Designing a nanobody against bacterial 2-iminobutanoate/2-iminopropanoate deaminase

This site on bacterial 2-iminobutanoate/2-iminopropanoate deaminase poses a mixed chemical problem. A helix sets charged glutamates beside small alanines, while neighboring loops expose prolines, leucines and tyrosines. A binder has to cover nonpolar surface without leaving buried polar groups unpaired. None of these nanobodies has been made or assayed, so structures and outcomes alike are computed.

Target: MSRPPAPYSSARRAGELLFVSGQLGYLPDGRLAEGLAAQARQALANLEEVLAAHGLSRDDVVKCQVFLSSIEDWSDFNAVYKEHFNRPYPARSALGVRLHPGVLVEIEAVALCRTP

Starting nanobody: QVQLVESGGGLVQAGGSLRLACIASGRNFSIFIFAWFRQAPGKEREFVAAIMRVGGRTYYGESVKGRFTISRDNAKNTVYLQMNRLKPEDTAVYFCAAQDPATAPYNVFRSFDFWGQGTQVTVSS

Predicted complex (target, then binder):
């Protein structure tokens, strides 16, 4: 018997775009990675798993929205982010907002579903 | 959906090795992420290892890191857990678990939707 779904999808396709729900820095054991850099790396890795399930990769991402529990983490986040994406970088907003307890970063994305 | 069947459990002497297999039936094995968990009597379920689709990334519980290796063979629809240098503390029922990243919004890897029935591993002193 399957679990009732959350009131949101992991991703939704609309035309040529794939909208991917915000990803968090959870490890497969159910714990959050420790610290901003580790959570950011894990959230980006989790994003790539969702993209890959739709036949896409980081290179197909055209927009990111980044939510930081503290805007002072901007520089530390950027260090991880720059190592993850290749040029040209996605368009981006990054905001300081209140997140669930323990969550330091959340990343949502829009990707282009390219036709060859 | 996917059905998971574990095998390879049994009784082994401390210091020995076992290789568990998890055979997945159903479509799209290659897109799933897989994990092994274990549960000893009277204890909560413990994460053992996970293997992702992208980059073949692997994760290990602290108590098994360096001794256990998770792998997958997409041609055989099989996930393996190689367990070396076994200790009596490794005695447990081992469960294979799977999750589809495309369809499970709880899937920030805090829960797995598909589970096998488990296979018993007993490590004697």
């Amino acid at each position: 018997m399957s679990r009732p779904p959350a009131p949101y999808s992991s991703a939704r396709r609309a035309g040529e775009l794939l909208f991917v729900s915000g990803q968090l820095g959870y490890l497969p054991d159910g714990r959050l990675a420790e610290g901003l850099a580790a959570q950011a790396r894990q959230a980006l890795a989790n994003l790539e798993e969702v993209l890959a399930a739709h036949g896409l990769s980081r290179d197909d991402v055209v927009k990111c929205q980044v939510f930081l529990s503290s805007i002072e983490d901007w520089s530390d986040f950027n260090a991880v982010y720059k190592e993850h994406f290749n040029r040209p970088y996605p368009a981006r907003s990054a905001l300081g907002v209140r997140l669930h307890p323990g969550v330091l970063v959340e990343i949502e994305a829009v990707a282009l579903c390219r036709t060859p | 959906q996917v059905q998971l069947v574990e095998s390879g459990g049994g009784l082994v002497q401390a210091g020995g090795s076992l290789r568990l297999a998890c055979i997945a039936s159903g479509r799209n094995f290659s897109i799933f992420i897989f994990a092994w968990f274990r549960q000893a009597p009277g204890k909560e379920r413990e994460f053992v290892a996970a293997i992702m689709r992208v980059g073949g990334r692997t994760y290990y519980g602290e108590s098994v890191k360096g001794r256990f290796t998770i792998s997958r063979d997409n041609a055989k629809n099989t996930v393996y857990l190689q367990m070396n240098r076994l200790k009596p503390e490794d005695t447990a029922v081992y469960f294979c678990a799977a999750q589809d990243p495309a369809t499970a919004p709880y899937n920030v890897f805090r829960s797995f939707d598909f589970w096998g029935q488990g296979t018993q591993v007993t490590v004697s002193s």

Each mutant is built on, and compared with, the template, meaning the best design so far. Numbering runs sequentially along each chain, and residues are the nanobody's unless assigned to the target.

1. What does p.Ala104Ser do in CDR3? Prediction: binding is improved, and Ser104 enters the template. Both side chains only graze target Ser10, leaving no clear local explanation. Elsewhere, Ile31, Ile33 and Pro101 gain packing against the target helix, while Arg57 loses its salt bridge to target Glu49.

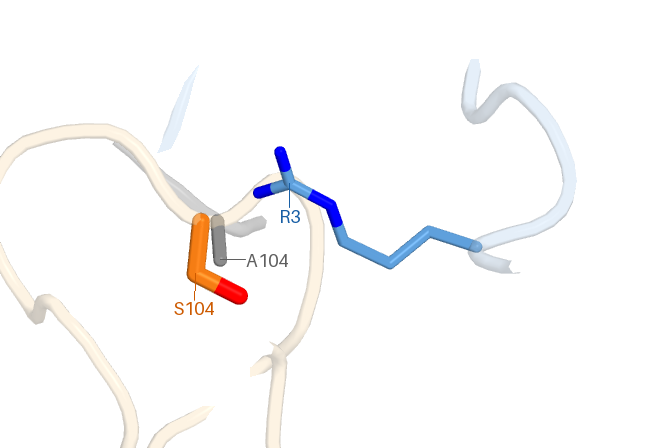
The p.Ala104Ser substitution, old side chain gray and new orange, with target Arg3 in blue. Only one of the repeated predictions is pictured each time, with dashes for its possible hydrogen bonds; only those that persist from model to model count as bonds in the text.

2. What follows from p.Ile31Thr with p.Asn107Leu? Prediction: a gain, and both are carried forward. In CDR1, residue 31 still rests on target Ala53. In CDR3, Leu107 keeps the asparagine's contact with target Tyr26 and adds target Leu24, plausibly a better nonpolar match, though neither substitution is isolated.

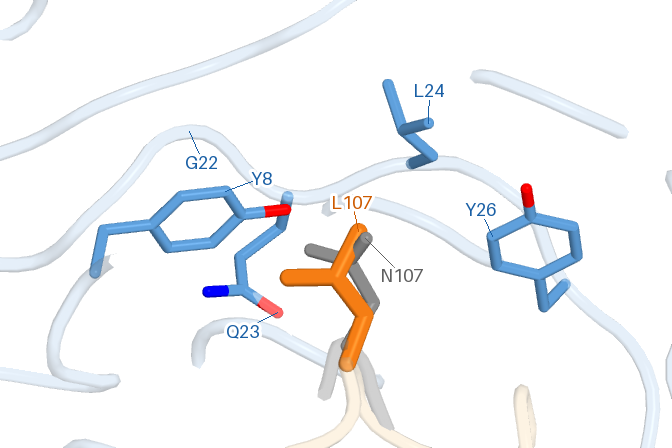
Position 107 in p.Asn107Leu, with target Tyr8, Leu24 and Tyr26.

3. How does p.Tyr59Leu with p.Val108Thr fare? Prediction: a large loss. In CDR2, Leu59 still meets target Pro28 but cannot make the tyrosine's hydrogen bond to target Gln42. Thr108, like valine, lies against target Asn46, while neighboring Leu107 leaves target Tyr26.

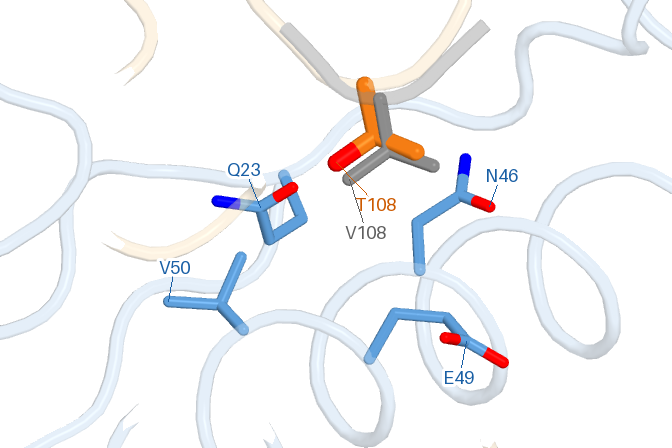
View of p.Val108Thr with target Gln23, Asn46, Glu49 and Val50.

4. What about p.Thr31Arg with p.Tyr106Val? Prediction: binding is reduced. Arg31 preserves the contact with target Ala53. Tyr106 lies against target Arg3 and Pro5 and hydrogen-bonds to that arginine's backbone, whereas valine merely brushes target Gln23. The shorter, nonpolar side chain may cost a hold on the target's N-terminal loop.

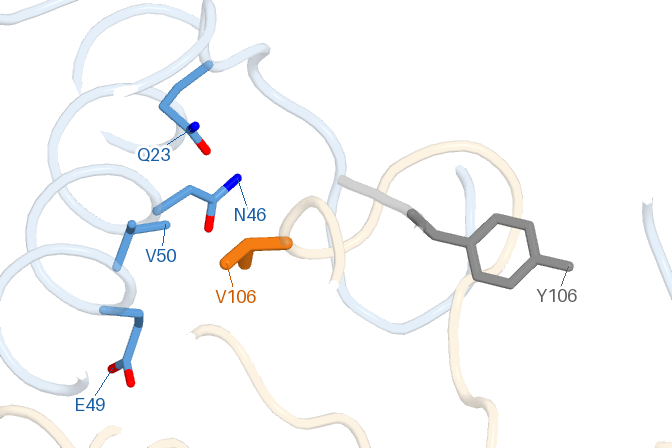
Template overlaid on the mutant pose at p.Tyr106Val, with target Gln23 and Asn46.

5. How do p.Ile33Lys and p.Val108Thr act together? Prediction: they strongly destabilize the complex. Ile33 in CDR1 packs against target Glu49, but lysine finds no lasting partner despite its complementary charge. The nanobody shifts, and residue 108 trades target Asn46 for a glancing contact with target Arg3.

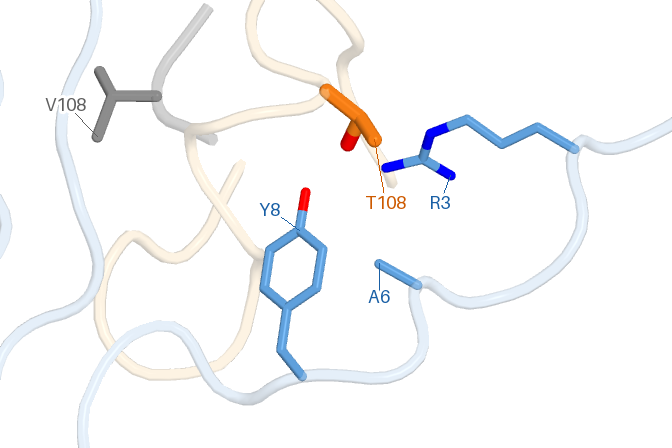
Template overlaid on the mutant pose at p.Val108Thr, with target Arg3, Ala6 and Tyr8.

6. What comes of p.Ala50Trp with p.Arg110Gln? Prediction: a large loss, with no reliable placement of the nanobody. In the template, Ala50 sits against target Pro28, and Arg110 hydrogen-bonds to target Tyr26 and the backbone of target Gly30. Crowding and lost hydrogen bonds are possible causes, but the new contacts are unknown.

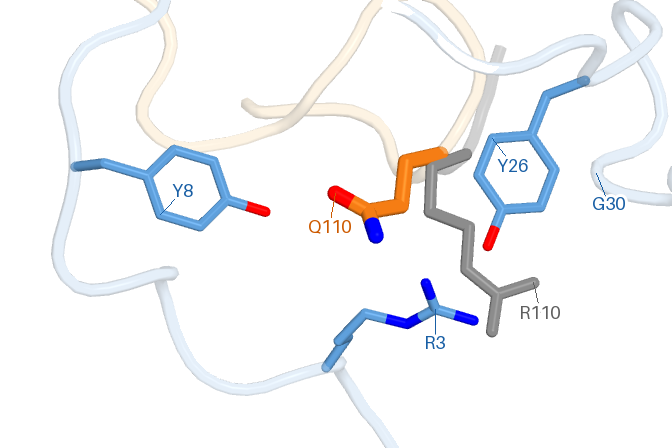
View of p.Arg110Gln with target Arg3, Tyr8, Tyr26 and Gly30.

7. What do p.Ala102Leu and p.Ser104Thr do in CDR3? Prediction: binding is greatly reduced. Leu102 adds target His54 to its contacts but loses the backbone hydrogen bond to target Ser10, and Thr104 remains marginal. The pose moves and CDR1 loses its helix packing, perhaps because the extra bulk fits poorly.

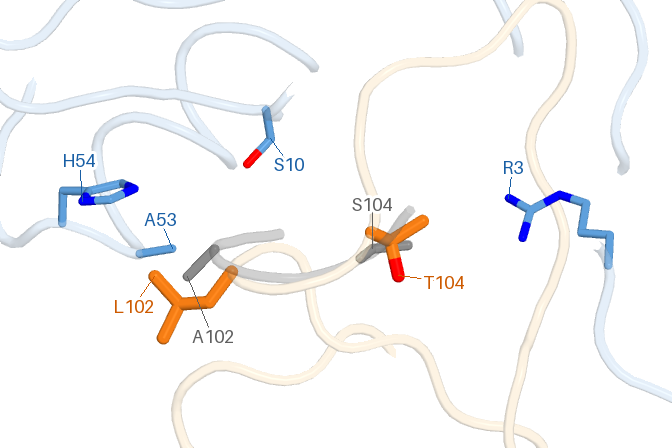
Both p.Ala102Leu and p.Ser104Thr, with target Arg3, Ser10, Ala53 and His54.

8. What does p.Phe109Met do alone? Prediction: it is unfavorable. The phenyl ring covers target Tyr26, Leu27 and Pro28, while methionine only skims target Pro28 and Gly30. A flexible chain seems a poor replacement for that broad nonpolar face.

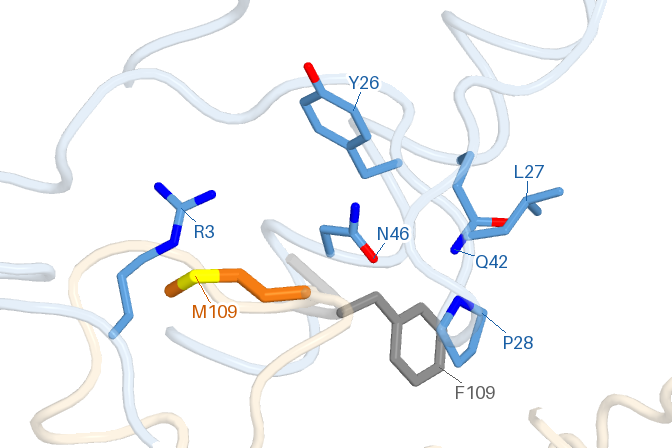
Position 109 in p.Phe109Met, with target Tyr26, Leu27 and Pro28.

9. How does CDR1 respond to p.Phe29Leu with p.Thr31Ile? Prediction: binding is essentially unchanged, and the template stays. Neither residue at 29 engages the target steadily, and either residue at 31 meets target Ala53. This hints that Leu107 matters more than Thr31 in mutant 2.

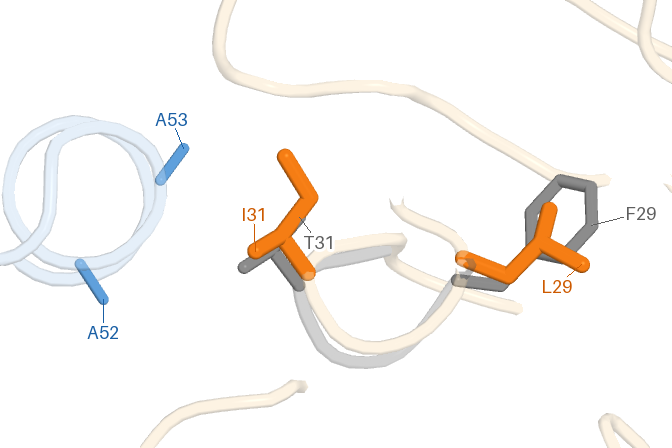
Both p.Phe29Leu and p.Thr31Ile, with target Ala52 and Ala53.

10. What follows from p.Val54Tyr with p.Pro105Trp? Prediction: the complex is strongly destabilized. Val54 packs against target Glu48 and Glu49, with a backbone hydrogen bond to the latter. Tyrosine exchanges all this for contact with target Ala52. Trp105 retains the proline's contacts, so suspicion falls on position 54, without proof.

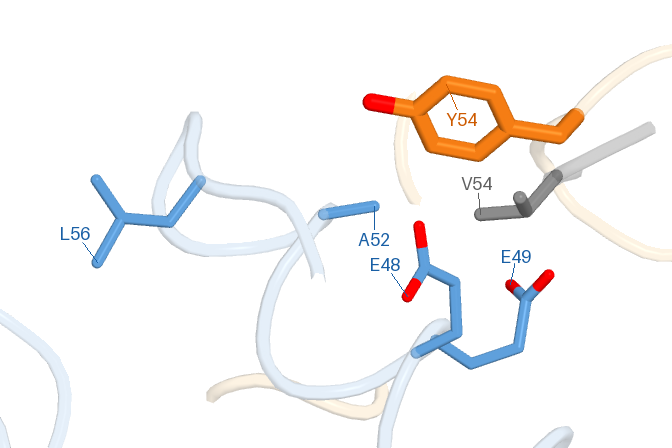
View of p.Val54Tyr with target Glu48, Glu49 and Ala52.

11. How does p.Met52Arg with p.Leu107Asn fare? Prediction: a loss. In CDR2, Arg52 gives up methionine's contact with target Asn46 but forms a salt bridge to target Glu49 and a hydrogen bond to the backbone of target Ala45. Asn107 loses target Leu24. The new polar bonds apparently fail to repay the lost packing.

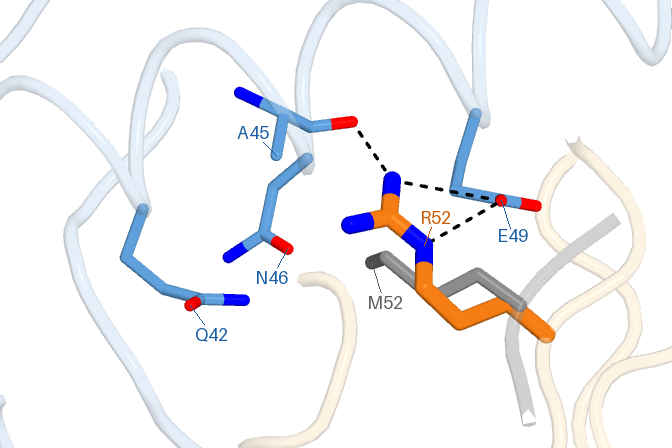
Position 52 in p.Met52Arg, with target Ala45, Asn46 and Glu49.

12. What about p.Leu107Asn with p.Arg110Ser? Prediction: binding is reduced. In a shifted pose, Asn107 keeps leucine's partners and hydrogen-bonds to target Tyr8. Ser110 touches only target Asp29, probably being too short to reproduce arginine's hydrogen bonds to target Tyr26 and Gly30.

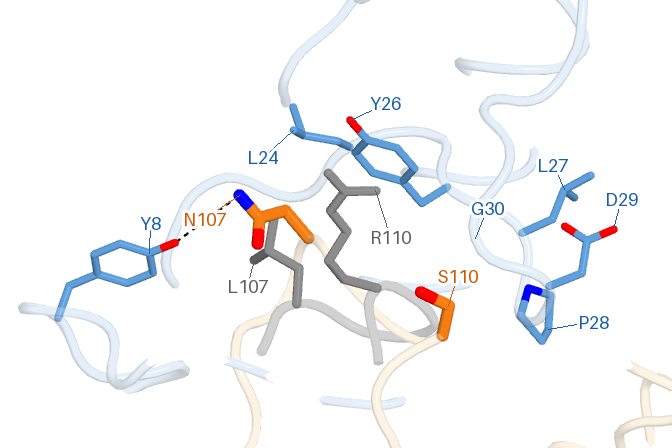
Both p.Leu107Asn and p.Arg110Ser, with target Tyr8, Leu24, Tyr26 and Asp29.

13. How do p.Ala50Tyr and p.Met52Gly act in CDR2? Prediction: the pair is highly unfavorable. Tyr50 still meets target Pro28, while glycine gives up methionine's packing against target Ala45, Asn46 and Glu49. Ile33 and Val54 also lose helix contacts. Either the added bulk or the missing side chain could be responsible.

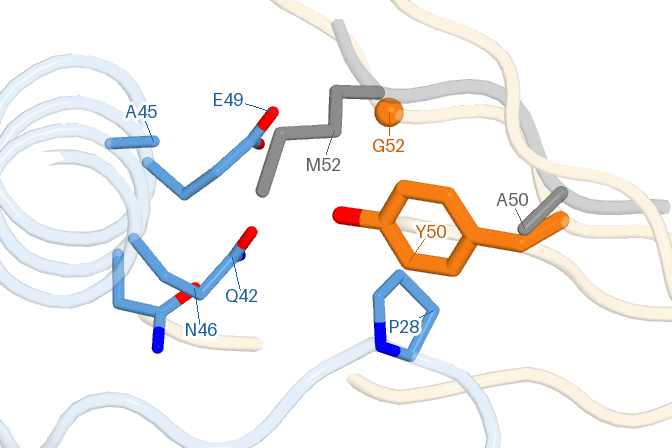
Both p.Ala50Tyr and p.Met52Gly, with target Pro28, Ala45, Asn46 and Glu49.

14. What does p.Tyr59Ile do alone? Prediction: it destabilizes the complex. Like leucine in mutant 3, isoleucine keeps target Pro28 but loses both packing and hydrogen bonding with target Gln42. The position appears to need tyrosine's reach and hydroxyl.

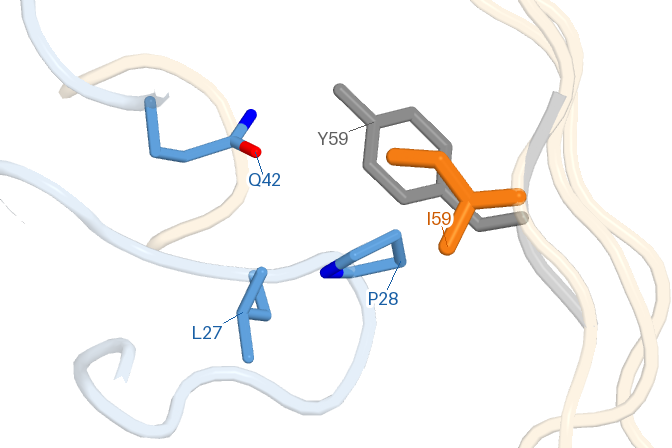
View of p.Tyr59Ile with target Leu27, Pro28 and Gln42.

15. What comes of p.Pro105Phe? Prediction: a loss. Proline lies against target Pro5 and pairs backbone to backbone with target Ala6. Phenylalanine instead packs against target Ala6 and Tyr8 without that bond. The pose changes and Tyr106 loses its hydrogen bond too, suggesting that the two loops fall out of register.

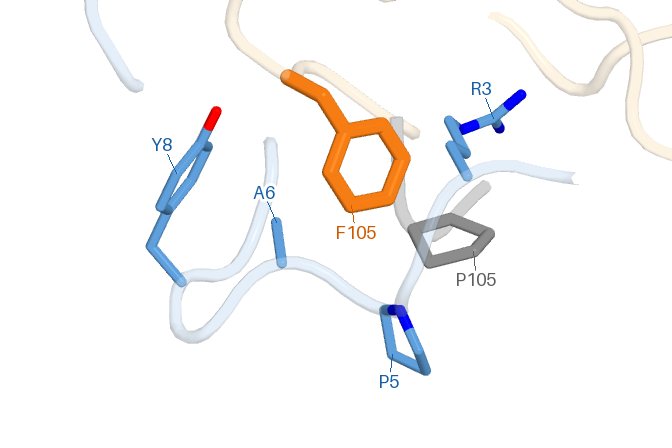
Template overlaid on the mutant pose at p.Pro105Phe, with target Pro5, Ala6 and Tyr8.

16. How does p.Met52Gly with p.Arg53Val fare? Prediction: binding is improved, and both join the template. Gly52 hardly reaches the helix, and Val53 drops target Ala52 but keeps the backbone hydrogen bond to target Glu49. Arg57 now meets target Ala45 and forms a salt bridge with target Glu48, which may outweigh its approach to the like-charged target Arg58. Since Gly52 is tolerated here, Tyr50 becomes the likelier problem in mutant 13.

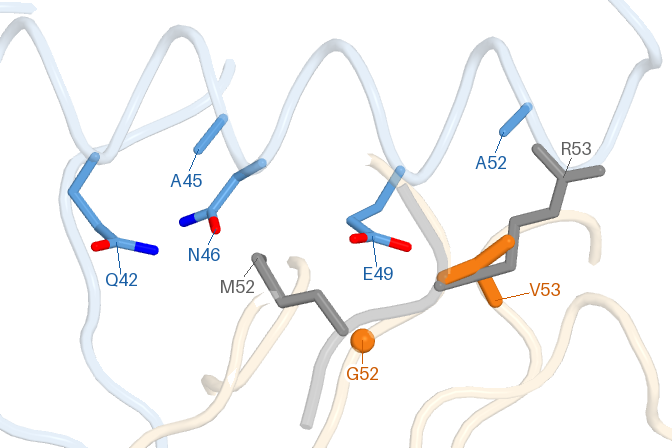
Both p.Met52Gly and p.Arg53Val, with target Ala45, Glu49 and Ala52.

17. What does p.Val53Ala do? Prediction: binding is about the same, so Val53 stays. Both residues hydrogen-bond to target Glu49 through the backbone, as arginine does, which may explain why trimming the side chain matters little.

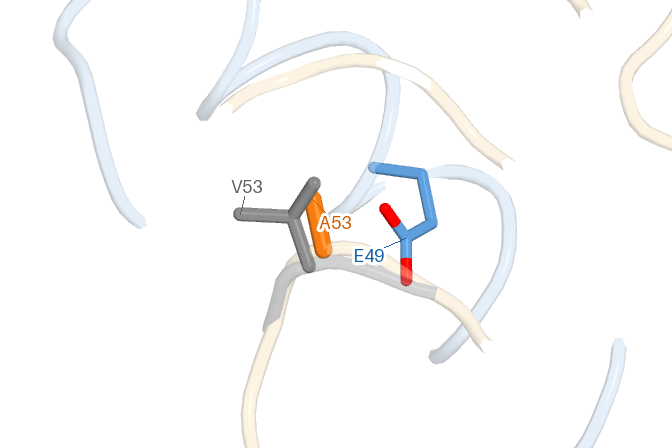
View of p.Val53Ala with target Glu49.

18. What follows from p.Ile33Phe with p.Phe109Tyr? Prediction: the pair is unfavorable. Phe33 keeps target Glu49 and adds target Pro28, but Tyr109 leaves the target's Tyr26–Pro28 stretch and only grazes target Arg3 and Tyr8. The Arg57 salt bridge and Pro105 backbone bond also disappear. The hydroxyl may suit that patch poorly, or Phe33 may compete for space.

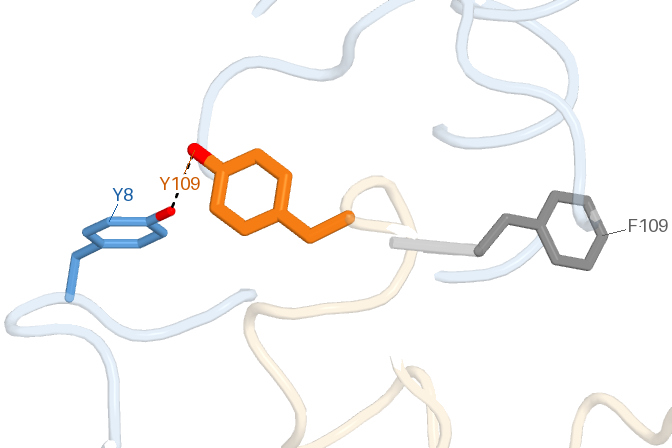
Template overlaid on the mutant pose at p.Phe109Tyr, with target Tyr8.

The best design is mutant 16, carrying p.Ile31Thr, p.Met52Gly, p.Arg53Val, p.Ala104Ser and p.Asn107Leu. It shows a large predicted gain over the start, with a confidently modelled interface.

Final nanobody: QVQLVESGGGLVQAGGSLRLACIASGRNFSTFIFAWFRQAPGKEREFVAAIGVVGGRTYYGESVKGRFTISRDNAKNTVYLQMNRLKPEDTAVYFCAAQDPATSPYLVFRSFDFWGQGTQVTVSS

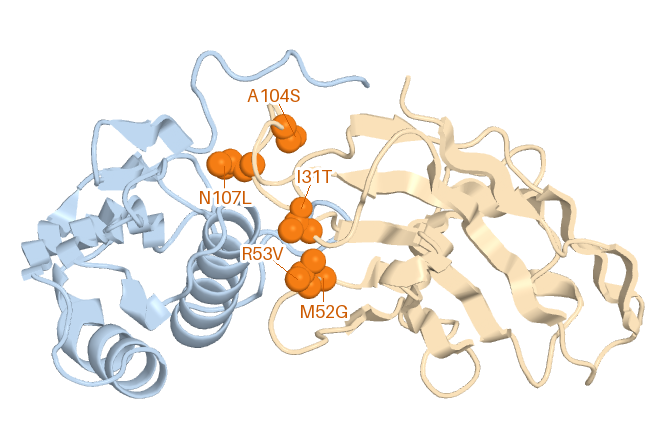
The final complex, target pale blue and nanobody pale orange, with side chains changed from the start as orange spheres.

Around the target's Leu24–Pro28 loop, the predictions favor nonpolar Leu107 and Phe109, a small Ala50, and the long hydrogen-bond donor Arg110. They also favor Tyr59, which links that loop to target Gln42. Along the target's N-terminal loop, they favor Ala102, Pro105 and Tyr106, whose hydrogen bonds all involve backbone, together with serine at 104. At the helix, they favor Ile33 and a compact CDR2, with the backbones of residues 53 and 54 bonded to target Glu49 and Arg57 paired with target Glu48.

Single substitutions support the choices at 59, 104, 105 and 109, while the other preferences rest on paired changes or contacts alone. Positions 29, 31 and 53 appear tolerant. The predictions argue against added bulk at 50, 54, 102 and 105, aliphatic replacements for the interface tyrosines, threonine at 108, and assuming that a positive charge near target Glu49 will help.